Engineer: The target is a prophage protein, or possibly one domain of it: MKDLTLKFADRADFSAFMESIGYYDDESMQGDILIDVIGNVYKETGELTEDGEPVCVKEDGYFVNVRIINDAKKSSIFDKYAIVVEHQLRGWM

The starting binder is a nanobody: DVQLQASGGGSVQAGGSLRLSCVASQNVSDFNLVGWYRQVPGSQRERVALILAFEPTYAGSVEGRFTISRDNAKNSIYLQMNNLKPEDSAVYYCRAFRSRDYWGQGTQVTVSS

Structure prediction before any mutation:
């Protein structure tokens, strides 16, 4: 079992990748590779609005968590998009 | 155990519309994949529409005519089918997946020319 965090340029980049690997029509792949789409991530700037609410900006990228159940060699198809994070953006349930 | 109950099938003339519903015994937001498949006797079951998180995907033959949606408050998955064609006739099955698959019992859609 191997967990990865992926960063794509945007939603369209993610969608094109998933189509290119045939994920949606491959039920075996869907069982071996679990996908948790995080999407856009926002970070506080440290500034406040007039009403005292935190100002946030969209962090660059479109983020996806991946869990590979049984085959660490399959992780190489994600190498272009895999990033190193200090901690996972969202835990697996 | 998760149970899925599909409904909304029926007979319709070509060009007509139907809306399929699938009610889950658990919160549908608990599943990574939810969707609809269809099967004609003698053929393999094929994807019609599938939602991964909030991203719907469609088989090319139905894109632009069918719309999948999810209502988490009602634990339901819907398939709006517009501009139906005779080749859309099949048994439609709803699917929910997280670590194992759950399938509805199917609902028949028959489109006559």
């Amino acid at each position: 079992m191997k967990d990865l965090t992926l960063k794509f340029a945007d939603r369209a980049d993610f969608s094109a990748f998933m189509e290119s690997i045939g994920y949606y029509d491959d039920e075996s792949m869907q069982g071996d590779i679990l996908i948790d789409v995080i999407g856009n991530v926002y970070k506080e700037t440290g500034e406040l609005t007039e009403d005292g609410e935190p100002v946030c900006v969209k962090e660059d990228g479109y983020f996806v968590n991946v869990r590979i159940i049984n085959d660490a060699k399959k992780s190489s198809i994600f190498d272009k998009y895999a990033i190193v994070v200090e901690h996972q953006l969202r835990g697996w349930m | 155990d998760v149970q899925l109950q599909a409904s909304g099938g029926g007979s319709v003339q070509a060009g007509g519309s139907l809306r399929l519903s699938c009610v889950a015994s658990q919160n549908v937001s608990d599943f990574n994949l939810v969707g609809w498949y269809r099967q004609v006797p003698g053929s393999q079951r094929e994807r019609v529409a599938l939602i991964l998180a909030f991203e719907p995907t469609y088989a090319g033959s139905v894109e632009g005519r069918f719309t999948i949606s999810r209502d988490n408050a009602k634990n339901s998955i819907y398939l709006q089918m517009n501009n139906l064609k005779p080749e859309d006739s099949a048994v439609y099955y709803c699917r929910a997946f997280r670590s194992r698959d759950y399938w509805g019992q199917g609902t028949q859609v028959t489109v006559s020319s």

Where do they meet?

Analyst: The target offers helix residues including Arg11, Glu27 and Gln30, a loop carrying Tyr24 and Asp25, and a strand with Leu34, Ile35 and Val37. The nanobody uses all three CDR loops, plus framework Arg47 against Tyr24 and Asp25. Numbering is sequential along each chain, with no antibody scheme. These structures and binding outcomes are all computed, and none is measured. Each mutant is compared with the reference, the best design so far.

Engineer: What about tyrosine in place of Leu50 with phenylalanine in place of Leu52, both in CDR2? Leu50 grazes the target's Tyr24 and Gln30, while Leu52 rests against Tyr24, Ile35 and Val37.

Analyst: The modelled interaction gets much weaker, with no reliable pose. The rings may crowd the interface, though this pair cannot show which is responsible.

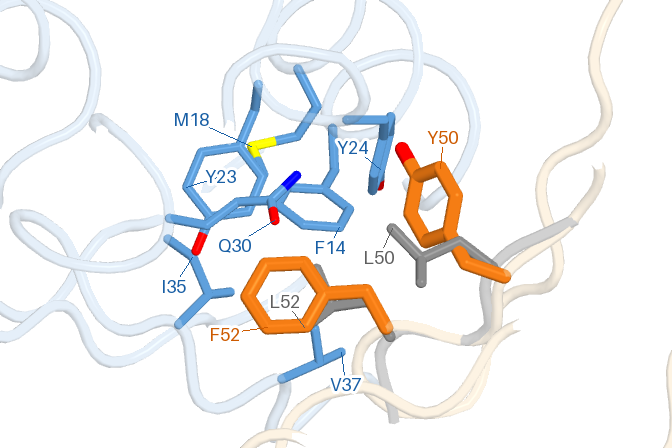
Tyrosine in place of Leu50 and phenylalanine in place of Leu52, overlaid on the reference pose, with old side chains gray, new ones orange, and target residues including Tyr24, Ile35 and Val37 blue. Here and below, any dashes link polar atoms that lie close in one sampled model; only those that persist from model to model count as bonds in the text.

Engineer: In CDR3, Arg95 hydrogen-bonds to the target's Gln30. What does lysine in place of Arg95 do?

Analyst: It weakens the modelled interaction and leaves the pose uncertain. Lysine keeps the charge, but may lack the reach and hydrogen-bonding geometry of arginine's guanidinium group.

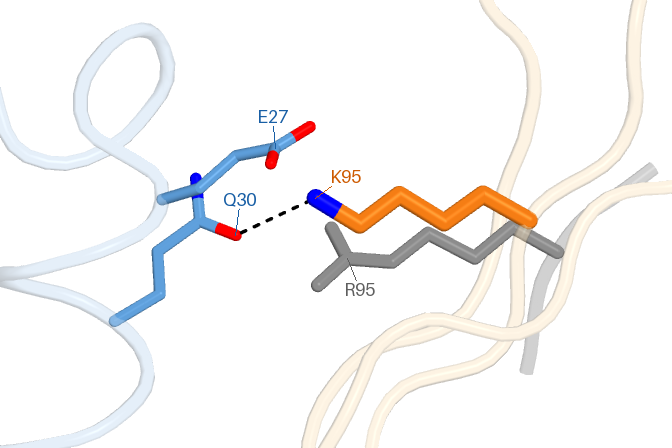
Lysine in place of Arg95, with the target's Glu27 and Gln30.

Engineer: Suppose phenylalanine in place of Leu52 comes with aspartate in place of Arg98. That CDR3 arginine hydrogen-bonds to the backbone of the target's Met93.

Analyst: The modelled interaction is far weaker, and no dependable pose emerges. Extra bulk at 52, the reversed charge at 98, or both could explain it.

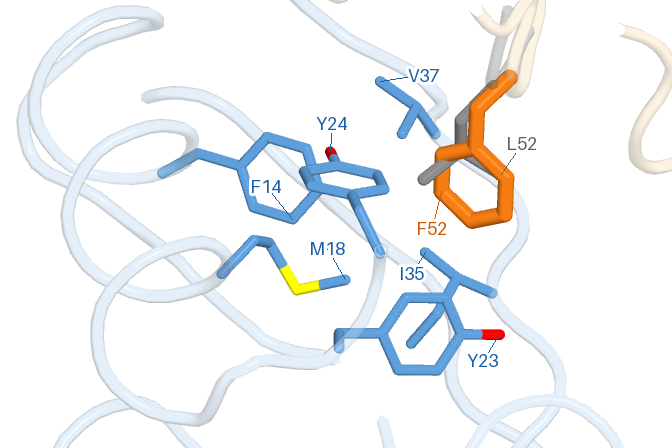
Phenylalanine in place of Leu52, with the target's Tyr24, Ile35 and Val37.

Engineer: Leu33 in CDR1 lies against the target's Gln30. How does arginine in place of Leu33 fare?

Analyst: The modelled interaction weakens sharply, and the binder's placement is unresolved. A long, charged side chain probably fits poorly where a compact, nonpolar one sits.

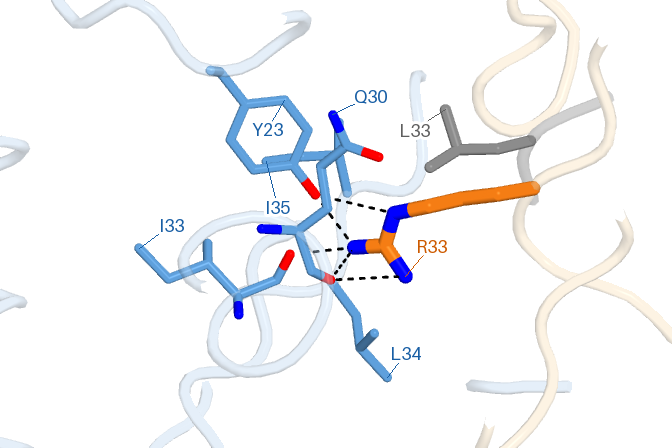
Arginine in place of Leu33, with the target's Tyr23, Gln30 and Ile35.

Engineer: Take alanine in place of Leu52 with isoleucine in place of Thr57. Both original CDR2 residues touch the target's Tyr24.

Analyst: That mutant has a much weaker modelled interaction and no trustworthy pose. Alanine removes nonpolar surface and isoleucine removes a hydroxyl, but their effects cannot be separated.

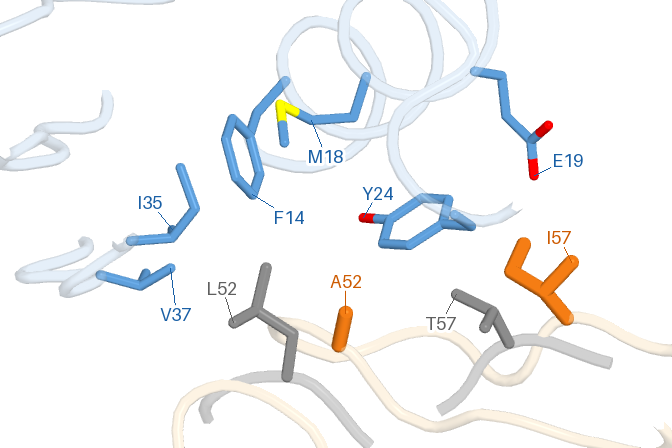
Alanine in place of Leu52 and isoleucine in place of Thr57, with the target's Glu19, Tyr24 and Val37.

Engineer: And glycine in place of Leu52 alone, at that contact with Tyr24, Ile35 and Val37?

Analyst: Again the modelled interaction is far weaker, without a settled pose. Removing the side chain likely leaves a gap over the target's hydrophobic patch and may loosen the loop.

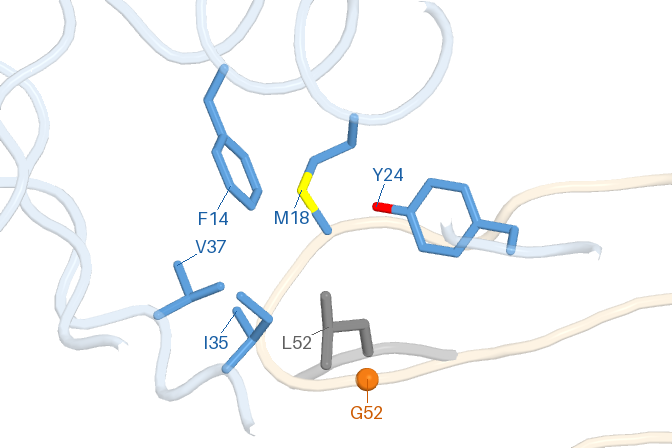
Glycine in place of Leu52, overlaid on the reference pose, with the target's Tyr24, Ile35 and Val37.

Engineer: Asn32 in CDR1 hydrogen-bonds to the backbone of the target's Ile35. What happens with tryptophan in place of Asn32?

Analyst: A large weakening of the modelled interaction follows, and the pose is unreliable. The bulky indole probably cannot sit against the strand as the small amide does.

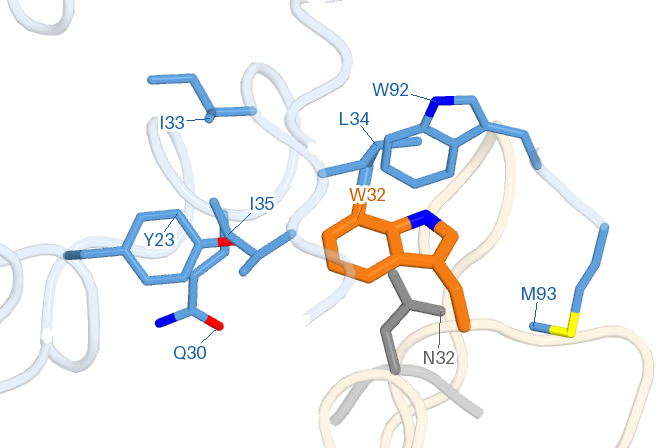
Tryptophan in place of Asn32, with the target's Leu34, Ile35 and Trp92.

Engineer: Consider glycine in place of Ala53 with aspartate in place of Glu55, in CDR2. Ala53 touches the target's Val37, and Glu55 forms a salt bridge with Arg11.

Analyst: The modelled interaction gets stronger, and this mutant becomes the reference. Asp55 keeps the salt bridge, nestles against Arg11 and hydrogen-bonds to Ser15. Gly53 only skims Val37, which the binder's Phe54 now contacts and Leu52 leaves. A shorter acid and a more flexible backbone may let the loop settle closer, but neither edit can take the credit alone.

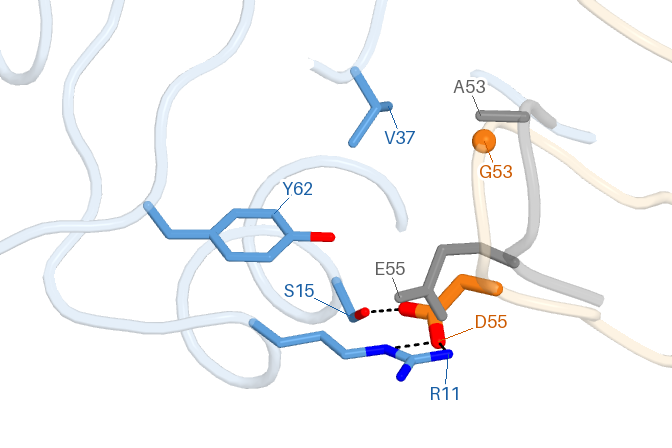
Glycine in place of Ala53 and aspartate in place of Glu55, with the target's Arg11, Ser15 and Val37.

Engineer: Leu52 now sits against the target's Tyr23, Tyr24 and Ile35. What about phenylalanine in place of Leu52 by itself?

Analyst: The modelled interaction becomes much weaker, with no credible pose. This isolates the edit, and suggests that the space suits leucine's size and shape better than a rigid ring.

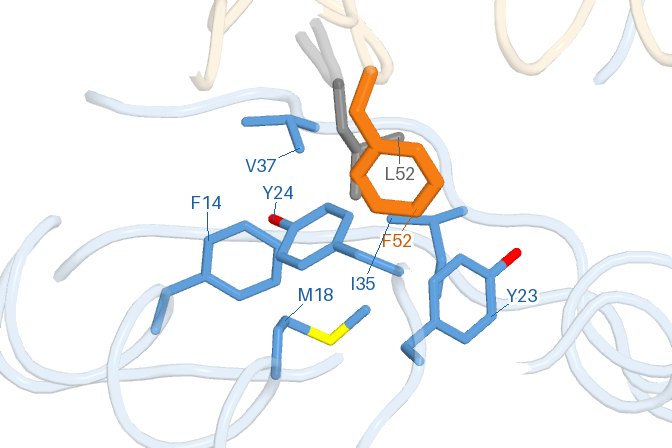
Phenylalanine in place of Leu52, with the target's Tyr23, Tyr24 and Ile35.

Engineer: And tyrosine in place of Leu50 by itself? That leucine now leans on the target's Tyr24.

Analyst: It too leaves the modelled interaction far weaker and the pose undetermined. There is probably too little room beside Tyr24 for another ring.

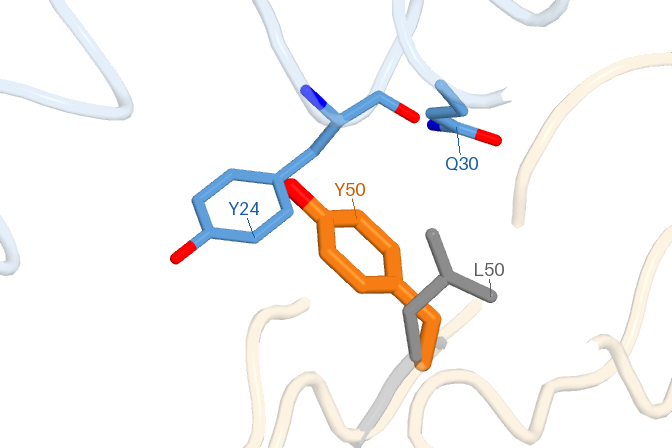
Tyrosine in place of Leu50, overlaid on the reference pose, with the target's Tyr24 and Gln30.

Engineer: Thr57 also contacts the target's Tyr24. How does leucine in place of Thr57 compare?

Analyst: The modelled interaction drops steeply, and no firm pose is found. Threonine's small size or hydroxyl may matter more here than added hydrophobic surface.

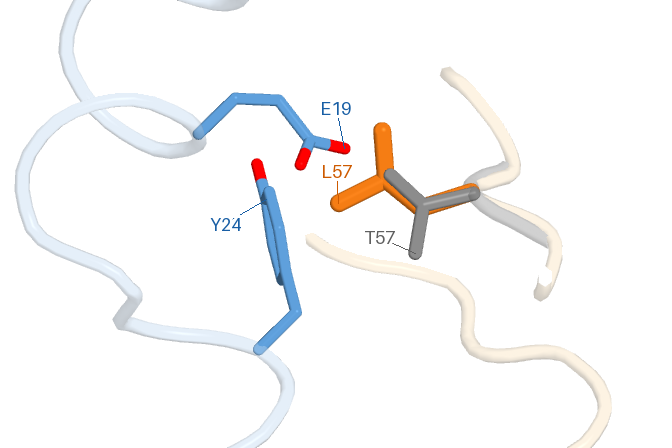
Leucine in place of Thr57, overlaid on the reference pose, with the target's Glu19 and Tyr24.

Engineer: Arg95 still hydrogen-bonds to the target's Gln30. What does lysine in place of Arg95 do in this reference?

Analyst: Here the modelled interaction is much weaker, again without a reliable pose. Both lysine mutants suggest that positive charge alone cannot replace arginine.

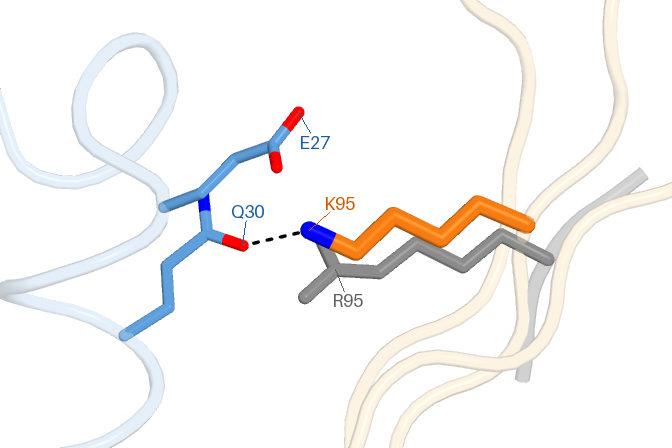
Lysine in place of Arg95, beside the target's Glu27 and Gln30.

Engineer: Pro56 in CDR2 just brushes the target's Arg11. What about glutamine in place of Pro56?

Analyst: The modelled interaction strengthens, so this edit joins the reference. Gln56 also only brushes Arg11, and the binder's Arg98 loses its hydrogen bond to the Met93 backbone. The contacts don't explain the gain, though removing proline's constraint may help the loop.

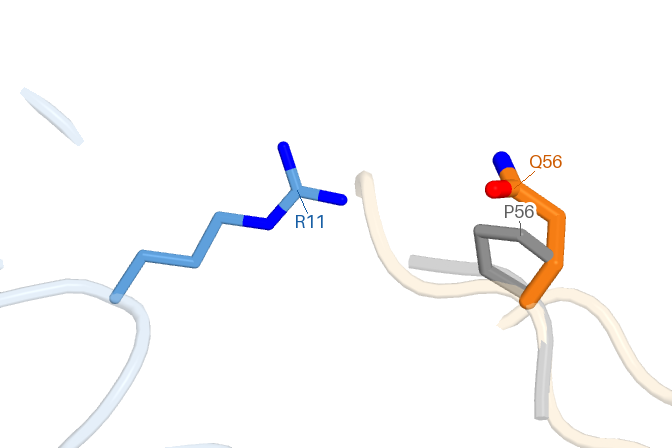
Glutamine in place of Pro56, with the target's Arg11.

Engineer: Asp101 in CDR3 has no steady contact now, though in the starting design it lies near the target's Glu27. What comes of serine in place of Asp101?

Analyst: A stronger modelled interaction, and a new reference. Ser101 hydrogen-bonds to Glu27 through both backbone and side chain, so a neutral hydroxyl probably turns repulsion between acids into a partnership. The binder's Phe97 gains contact with Glu27 and loses Leu34, while Arg45 gives up a salt bridge with Glu27. Farther away, Asp55 gains contact with the target's Phe14 and a hydrogen bond to Tyr62.

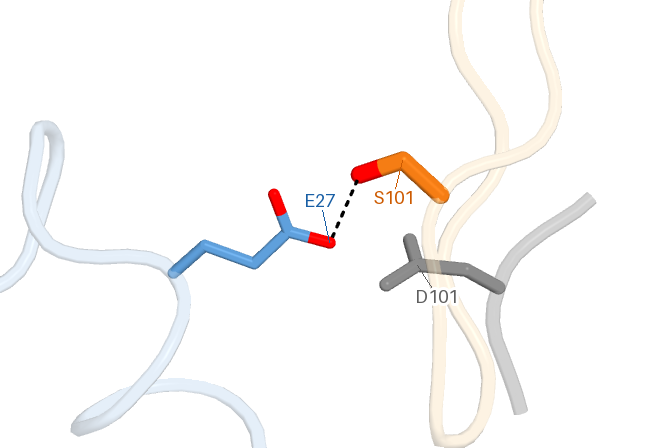
Serine in place of Asp101, with the target's Glu27.

Engineer: The backbone of Gln56 now hydrogen-bonds to the target's Arg11. And with isoleucine in place of Gln56?

Analyst: The modelled interaction gets weaker. The backbone bond survives, but the binder's Leu52 trades Tyr24 for Val37. A branched, nonpolar side chain may shift the loop unfavorably, although the direct contact offers no explanation.

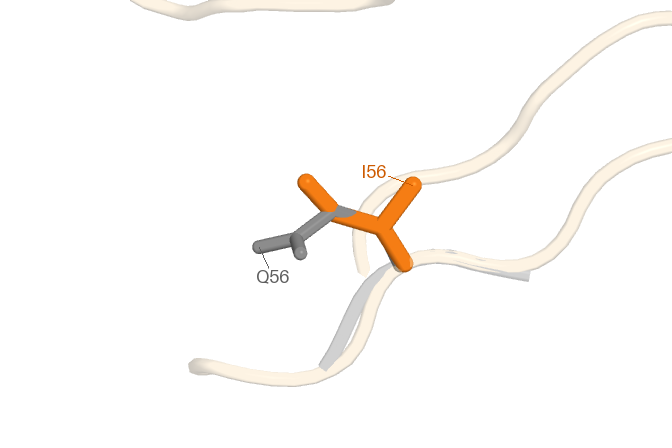
Isoleucine in place of Gln56, with no target residue near enough to be drawn.

Engineer: What about asparagine in place of Leu52, which still touches the target's Tyr23, Tyr24 and Ile35?

Analyst: This weakens the modelled interaction. Asn52 hydrogen-bonds to Tyr24 and lies against Tyr24 and Val37, and the binder's Leu33 also reaches Tyr24. Asparagine is close to leucine in shape, which may preserve a pose, but its hydrogen bond apparently cannot repay the lost nonpolar contact with Tyr23 and Ile35.

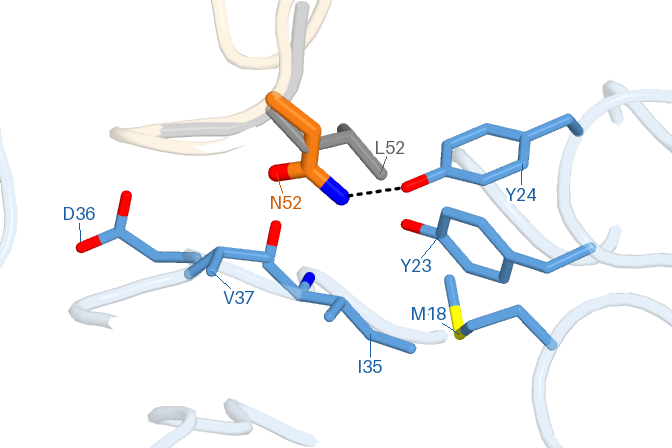
Asparagine in place of Leu52, with the target's Tyr23, Tyr24, Ile35 and Val37.

Engineer: Take tyrosine in place of Leu33 with tryptophan in place of Thr57. The originals touch the target's Gln30 and Tyr24, respectively.

Analyst: The modelled interaction is far weaker, with no convincing pose. Crowding at either position would fit the earlier larger replacements there, but this mutant isolates neither.

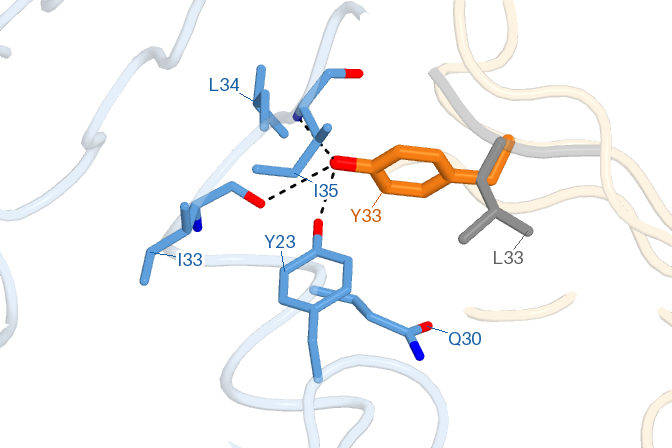
Tyrosine in place of Leu33, with the target's Tyr23, Gln30 and Ile35.

Engineer: Which design comes out best overall?

Analyst: The one carrying glycine in place of Ala53, aspartate in place of Glu55, glutamine in place of Pro56 and serine in place of Asp101. Its modelled interaction is far stronger than the starting design's, and the interface is predicted with confidence. Its sequence is: DVQLQASGGGSVQAGGSLRLSCVASQNVSDFNLVGWYRQVPGSQRERVALILGFDQTYAGSVEGRFTISRDNAKNSIYLQMNNLKPEDSAVYYCRAFRSRSYWGQGTQVTVSS

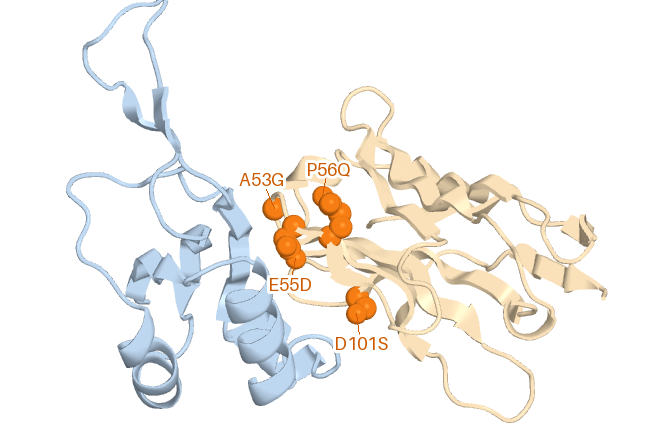
The final complex, with the target pale blue, the binder pale orange, and side chains that differ from the start as orange spheres.

Engineer: So what does this target want from a binder?

Analyst: The predictions favor compact side chains around the target's Tyr23, Tyr24 and Ile35, with leucine at binder positions 50 and 52 and threonine at 57. Framework Arg47 flanks this patch, pairing with Asp25. Toward the target's Arg11, they favor Asp55 together with Gly53, and glutamine over proline or isoleucine at 56. Between these residues, Phe54 makes a backbone hydrogen bond with the target's Val37 and touches Ile38 and Arg90.

Around the target's Glu27 and Gln30, they favor arginine at 95, leucine at 33 and a small, neutral hydrogen-bond donor at 101. Phe97 lies along that helix, and the binder's Asn32 now rests on Leu34.

The predictions argue against larger side chains at 32, 33, 50, 52 and 57, an empty or polar position 52, lysine at 95, and an acid facing Glu27.